Mutating a nanobody against a Streptomyces barstar domain protein

The target is a barstar (barnase inhibitor) domain-containing protein from Streptomyces: MQLPRYALAAYDPERSPYDDIWALCADAEQLFADQLPDEGATPDELVEPPVRLIGCSARGALRDALDAGGSDLGHGRVLRLGSMGQTLQYAVEGEVVAWIPSARGRGLVDLALDPWTVRPPRAAREVWETWWCGRPEERNGWARHGTAGRAHWLGVARVNGRRRSPDAGPGVSYHLDGRHITDEPAFYCALGEALNGPAGYFGRDLETLSECLRGGFGALAPFTLVWHDAHIARTCLGVTPRTDGRPPSFEELLDFVLRAGVEVVLA

The binder, numbered sequentially along its chain, starts as this nanobody: QVQLVESGGGLVQAGGSLRLSCAASGITISGYVLAWYRQDPGKQRALVARISYRGKAVYDDSVKGRFTISRDNAKNTVHLQMNSLKPEDTAVYYCNAYYPTLEDNYWGQGTQVTVSS

Folding the sequences together gives this model.
Amino acid sequence: MQLPRYALAAYDPERSPYDDIWALCADAEQLFADQLPDEGATPDELVEPPVRLIGCSARGALRDALDAGGSDLGHGRVLRLGSMGQTLQYAVEGEVVAWIPSARGRGLVDLALDPWTVRPPRAAREVWETWWCGRPEERNGWARHGTAGRAHWLGVARVNGRRRSPDAGPGVSYHLDGRHITDEPAFYCALGEALNGPAGYFGRDLETLSECLRGGFGALAPFTLVWHDAHIARTCLGVTPRTDGRPPSFEELLDFVLRAGVEVVLA
Amino acid sequence: QVQLVESGGGLVQAGGSLRLSCAASGITISGYVLAWYRQDPGKQRALVARISYRGKAVYDDSVKGRFTISRDNAKNTVHLQMNSLKPEDTAVYYCNAYYPTLEDNYWGQGTQVTVSS
């Protein structure tokens, strides 16, 4: 029997997804999309196929609704799972609009979910497969992914990544491997690993980095970053525009960390 | 930096209308789920209306038929048209933008709506 790769949880912004699990599902179809709809598209041109959750063991309120034959099955969040049942990342949320008996087994159902959020890119799937059997044990596993995959790596690592507890005290020197720092997500992936070890996490943008520097995420400032191969980041950061701005340049990022009490040695 | 800035709140008589607006900067809202929440003193924020990235909307039962959420991706704004206002609609209203897979969850500072009898 295939281990479930997805869970469907009730949407409740005040509760943990684990408090209201509606189904454990073997697989998903039509989950991924690499492009947003064109801004000029009409509502008819924005019709997309539903996400299909396959081989679902329904429980709780969803089981009751299915048994009653209702057409309003609720609004839920699709979670991607690791092999031990841990949540790796939220995938998509939306309304459960239909069901059929599943070919995967008696008592299982396939569910159709009308997405409310942008569907994850295929790059996210590659990251989820990397984390399937547990937290990666080698450094730089994120580096083979493109910018979108690295951003999703950080999302997975925030909850599932390595983190020292208690924090390492101030005054430590950490070695930042700059060989793969070709975009902003790569800087944070490498930083998390420098401070917390393989698959470690220490922020995903300047705001969350500031939060991490206040403690609780594995290292206390002040500390020293020995930035190896920093020329790669100097060349690559800040040159690719984002939709409504640009990521920080190497100099802007360096200035931020220096002002936050982090010493930097360029090597 | 990401900012959501609400406007359009104020004092209005029961039965009147207001249109709340929320302007986003630092993000492009087209991929986000957008929402309006309200907060009463001493309580957690409660959902008033949500609109999907594709324009589908849901509403709290207390406001169905009276409030309309809309989005304008070209202007990077979300709105709440509030008609047939009642004194119980008095609250601070917050704009929210949410993108689940990256766990982006942004809030405005809130705008006061006061409905007098």

Every structure and effect on binding here is a computed prediction, not a measurement.

With phenylalanine in place of the binder's Arg50, in CDR2, predicted binding falls sharply. The arginine lies against target Tyr11 and Trp116 and forms a salt bridge with Glu93, while the uncharged ring keeps only Trp116. Binder Tyr98 picks up Glu93, but Lys56 and Val58 slip off target Trp116, suggesting that the ring unsettles its neighbours.

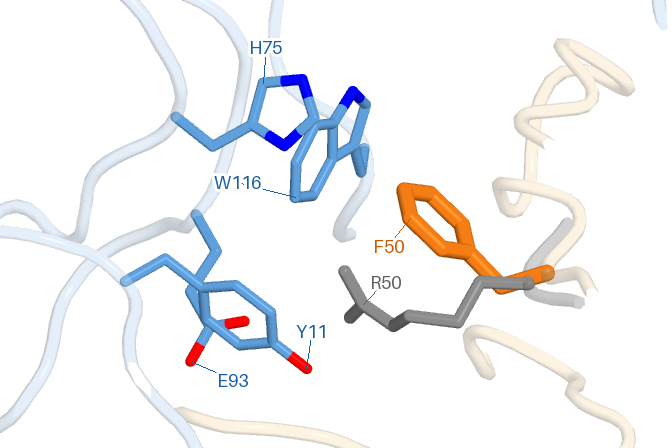
Phenylalanine in place of binder Arg50 near target Tyr11, Glu93 and Trp116, with the old side chain gray, the new one orange and target residues blue. Each close-up shows one of several predicted models, with close polar atoms joined by dashes; the description keeps to bonds found in a majority of the models.

The variant with methionine in place of Tyr53 (CDR2) and isoleucine in place of Glu103 (CDR3) is predicted to bind much more weakly. In the parent, Tyr53 rests on target Pro37 and Trp116 through Val118 and hydrogen-bonds to Glu48, while Glu103 pairs with target Arg158. The variant cannot be placed reliably, and neither mutation can be blamed separately.

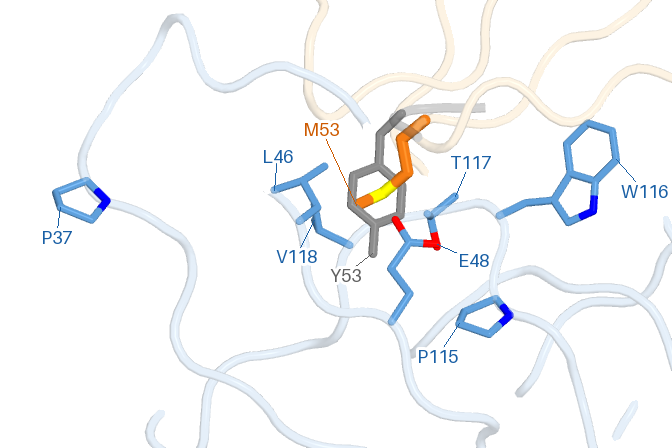
Methionine in place of binder Tyr53, with target Pro37, Glu48 and Trp116.

For glutamine in place of Arg50, the predicted verdict is weaker binding. The amide hydrogen-bonds to target Trp116 but gives up Tyr11 and Glu93, and binder Tyr53 loses its backbone bond to Trp116. The new bond apparently does not offset the wider changes, so Arg50 stays.

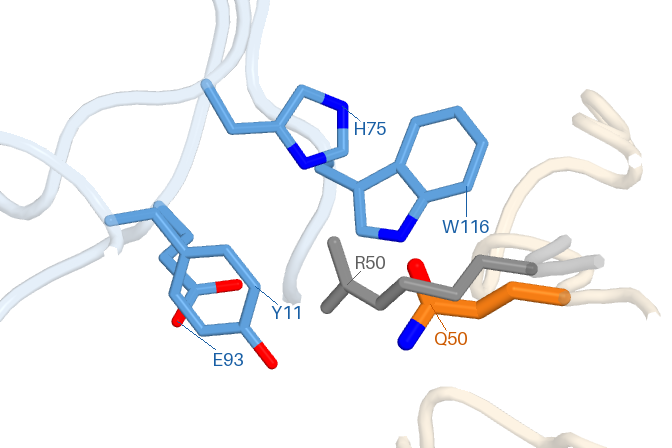
Glutamine in place of binder Arg50, with target Tyr11, Glu93 and Trp116.

The predicted effect of asparagine in place of Ile27, in CDR1, is neutral. Isoleucine only grazes target Asp244, and asparagine just brushes Asp244 and Gly245. Polarity seems to matter little this far out on the rim.

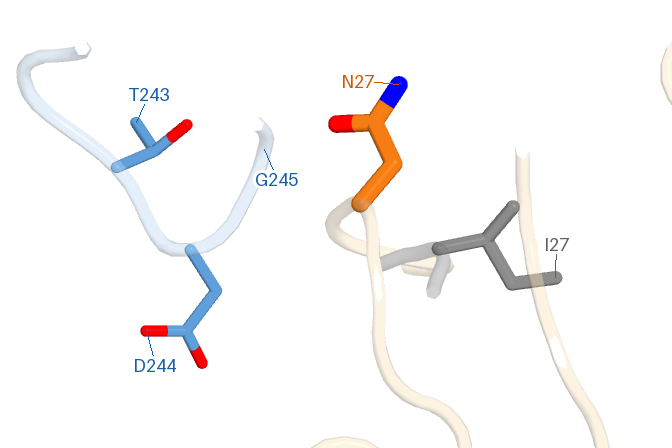
Asparagine in place of binder Ile27, with target Asp244 and Gly245.

Phenylalanine in place of Ile27 gives a variant expected to bind no differently. Even the faint touch on target Asp244 goes, and the larger ring finds no lasting partner. The parent keeps its isoleucine.

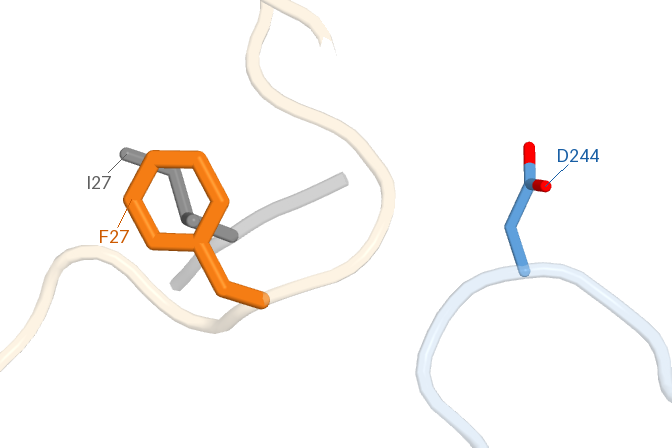
Phenylalanine in place of binder Ile27, with target Asp244.

With proline in place of Tyr99, in CDR3, modelled binding holds steady. The contact with target Val118 disappears and the nanobody shifts. Binder Tyr37 meets target Pro13 and binder Arg45 pairs with Glu14, while Arg50 trades Glu93 for His75. Gains and losses may cancel, and the mutation is not kept.

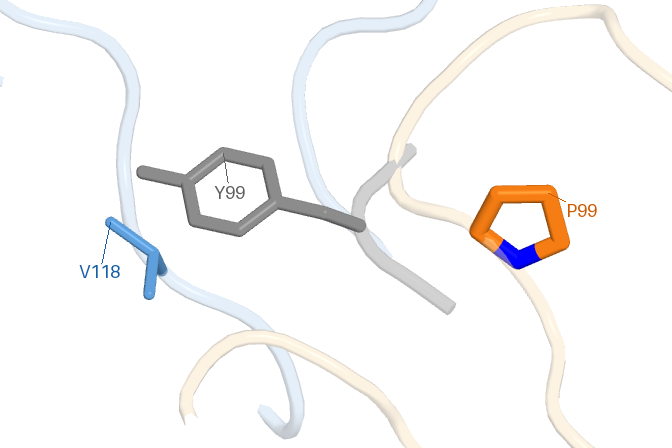
Proline in place of binder Tyr99, with target Val118.

Isoleucine in place of Pro100, also in CDR3, improves predicted binding and becomes the parent. Proline touches target Tyr90 and Thr117. Isoleucine keeps both and extends to Arg77, Val92 and Glu93, so its branched hydrocarbon probably covers these target strands more fully than the compact ring does.

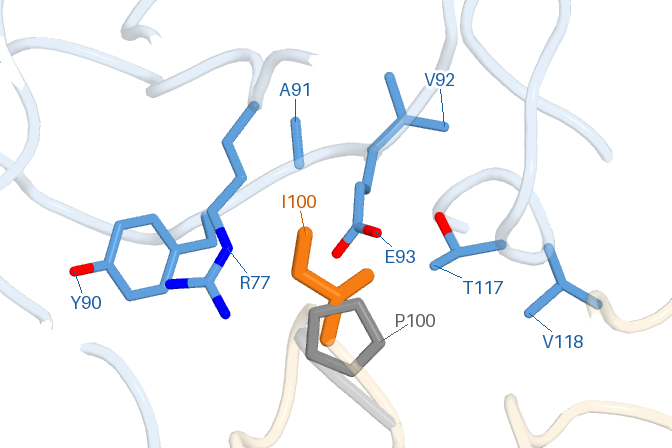
Isoleucine in place of binder Pro100, with target Arg77, Tyr90, Val92, Glu93 and Thr117.

The variant with glutamate in place of Val58 (CDR2) and glutamine in place of Thr101 (CDR3) is predicted to bind more strongly, and both mutations carry forward. Glu58 retains valine's contact with target Trp116 and adds a hydrogen bond to His75. Gln101 preserves threonine's contacts with target Gln89, Ala91 and His152, reaches Pro120, and hydrogen-bonds to the backbone of Ala91 and Val118. Longer polar side chains plausibly reach partners the short ones miss, though either mutation could supply the gain.

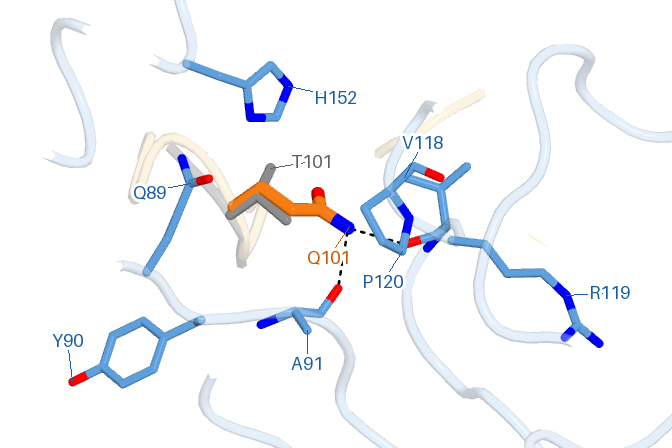
Glutamine in place of binder Thr101, with target Gln89, Ala91, Val118, Pro120 and His152.

For lysine in place of Arg54, in CDR2, the computed verdict is no real change. Lysine keeps the salt bridge to target Asp114 but loses arginine's packing against Leu46 and Glu48. Positive charge may be enough here, and the parent stands.

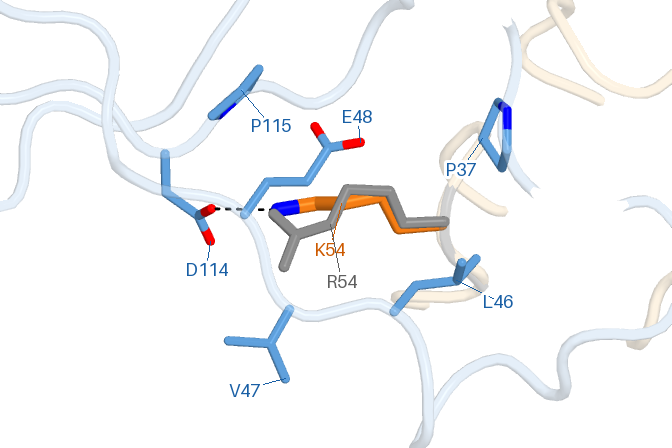
Lysine in place of binder Arg54, with target Leu46, Glu48 and Asp114.

Leucine in place of Gly31, in CDR1, has a neutral effect on predicted binding. Glycine skims target Leu36 and Val118, whereas leucine settles against Leu36. This small hydrophobic contact seems to add little and is not adopted.

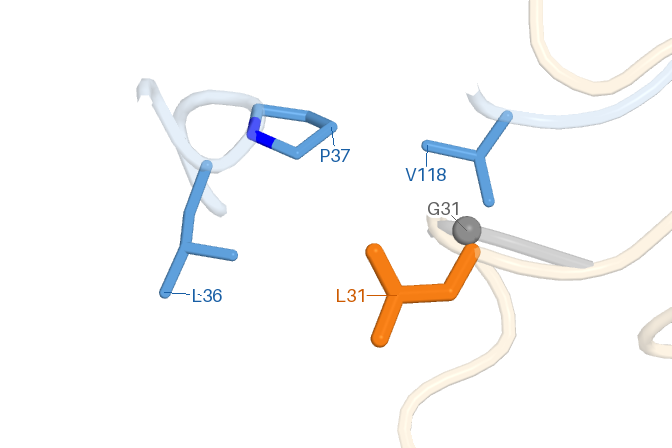
Leucine in place of binder Gly31, with target Leu36 and Val118.

The variant with leucine in place of Tyr53 and alanine in place of Gln101 is expected to bind far more weakly. Leucine keeps target Thr117, Val118 and the backbone bond to Trp116, but loses packing on Pro37 and Trp116 and has no hydroxyl for Glu48. Alanine retains only the backbone bond to target Gln89. Both smaller side chains shed contacts, so the loss cannot be assigned to just one.

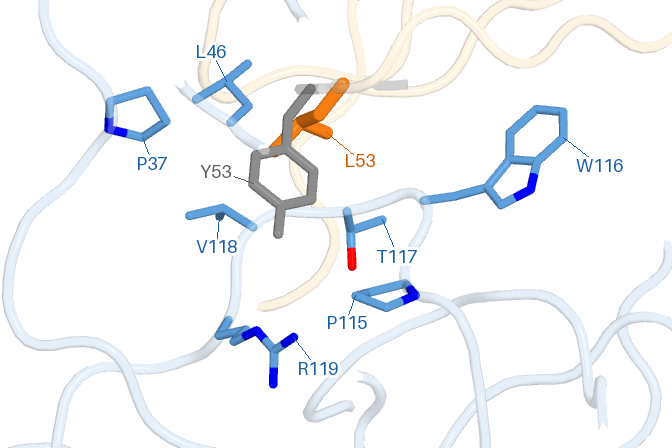
Leucine in place of binder Tyr53, with target Pro37, Trp116, Thr117 and Val118.

With proline in place of Arg50, predicted binding stays level, and the parent is retained. Proline still touches target Trp116 but drops arginine's bonds to His75 and Glu93. That salt bridge is evidently dispensable in this parent. Phenylalanine and glutamine were tried in an earlier one, and the contacts do not settle why proline fares differently.

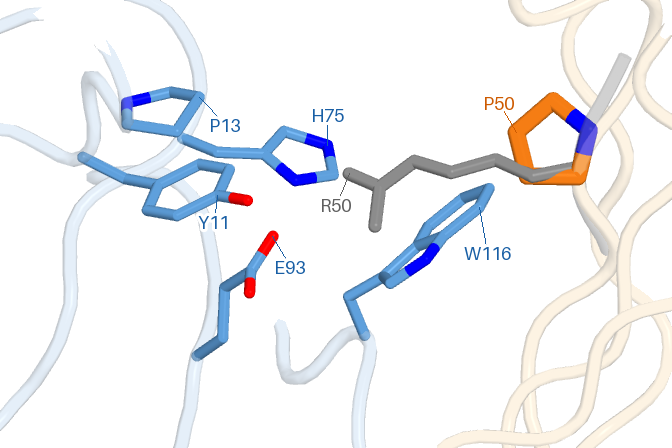
Proline in place of binder Arg50, with target His75, Glu93 and Trp116.

The predicted effect of threonine in place of Gly31 is neutral. It turns glancing contacts with target Leu36 and Val118 into proper packing, yet, like leucine, brings no benefit. Glycine stays.

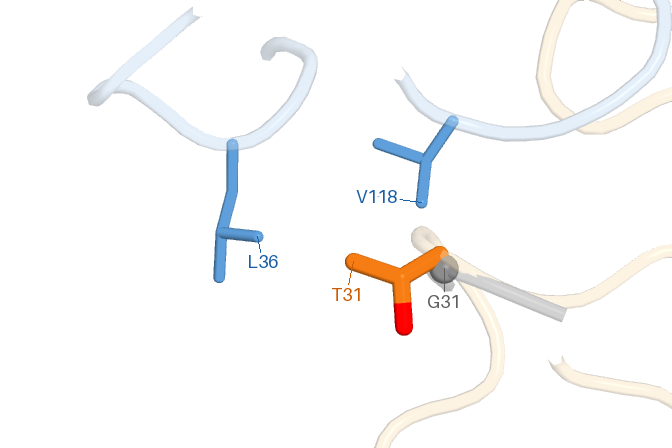
Threonine in place of binder Gly31, with target Leu36 and Val118.

Tyrosine in place of Glu58 yields a variant modelled to bind about as well as the parent, which is kept. It holds on to target Trp116 and exchanges the His75 hydrogen bond for one to Glu14, while binder Tyr53 gains target Pro115. Position 58 apparently does not need a negative charge.

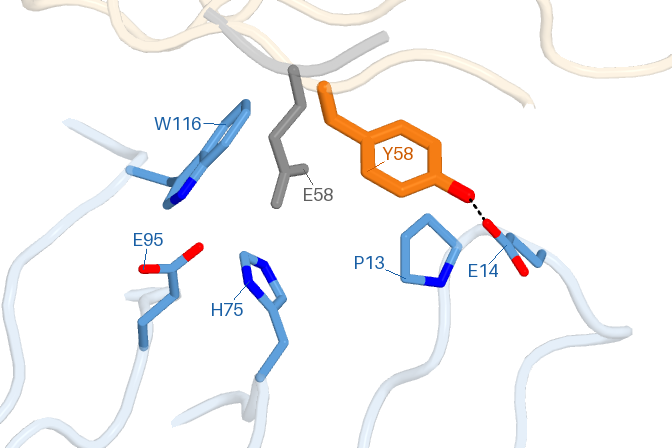
Tyrosine in place of binder Glu58, with target Glu14, His75 and Trp116.

For asparagine in place of Ser52, in CDR2, the predicted verdict is stronger binding, making this the parent. Both residues sit against target Trp116, but the longer amide also hydrogen-bonds to its backbone. Binder Tyr53 loses its own backbone bond there, and Val33 leaves target Thr117. Asparagine may be the better-placed partner for that backbone.

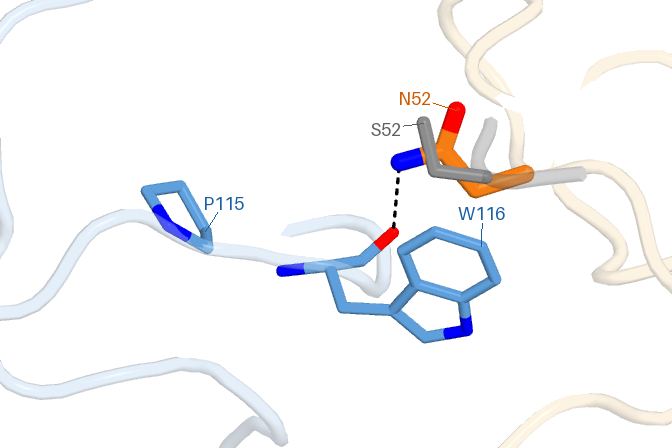
Asparagine in place of binder Ser52, with target Pro115 and Trp116.

Asparagine in place of Ser30 (CDR1), together with alanine in place of Gly55 (CDR2), leaves predicted binding essentially unchanged. Serine brushes target Leu36 and Glu39, and asparagine only Leu36. Neither residue at 55 engages the target consistently. Both positions look peripheral, and neither mutation is kept.

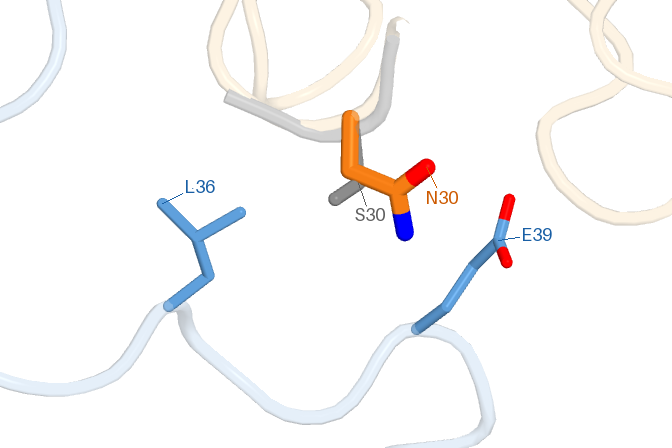
Asparagine in place of binder Ser30, with target Leu36 and Glu39.

The best design carries Asn52, Glu58, Ile100 and Gln101. Its interface is modelled with confidence, and it is predicted to bind far better than the starting nanobody.

Its sequence is: QVQLVESGGGLVQAGGSLRLSCAASGITISGYVLAWYRQDPGKQRALVARINYRGKAEYDDSVKGRFTISRDNAKNTVHLQMNSLKPEDTAVYYCNAYYIQLEDNYWGQGTQVTVSS

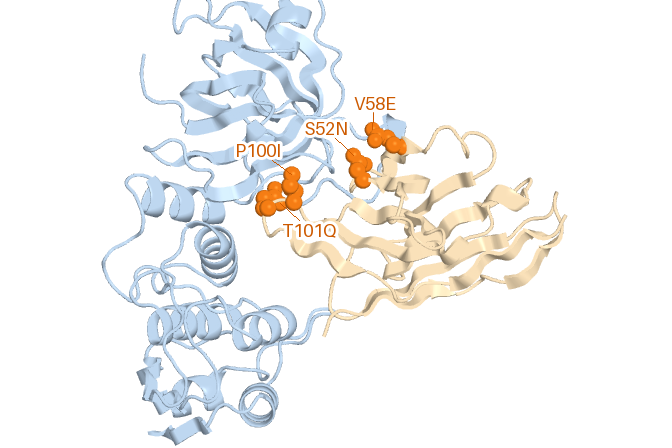
The final complex, with the target pale blue, the binder pale orange and side chains that differ from the start as orange spheres.

The predictions favor a binder that surrounds target Trp116 with CDR2 and lays CDR3 across the strand from Gln89 to Glu93. That means an amide at binder position 52 to meet the Trp116 backbone, and a branched hydrophobic side chain at 100. Tyrosine at 53 and glutamine at 101 combine packing with hydrogen bonds and look worth keeping, although neither was changed alone. Position 58 accepts glutamate or tyrosine, each touching Trp116 while bonding to a nearby residue.

Around this core, the modelled charges are complementary. Arginine or lysine at binder position 54 pairs with target Asp114, and binder Lys56 with Glu95, while binder Glu103 and Asp104 meet target Arg158 and Arg204. Binder Leu102 rests on target Ala151 and His152. Of these binder positions, only 54 was tested on its own.

The predictions argue against phenylalanine or glutamine at binder position 50, and against replacing Tyr53 together with Gln101 or Glu103. The mutations tried at 27, 30, 31 and 55 bring no predicted gain, so the residues facing target Trp116 and the nearby strands deserve attention first.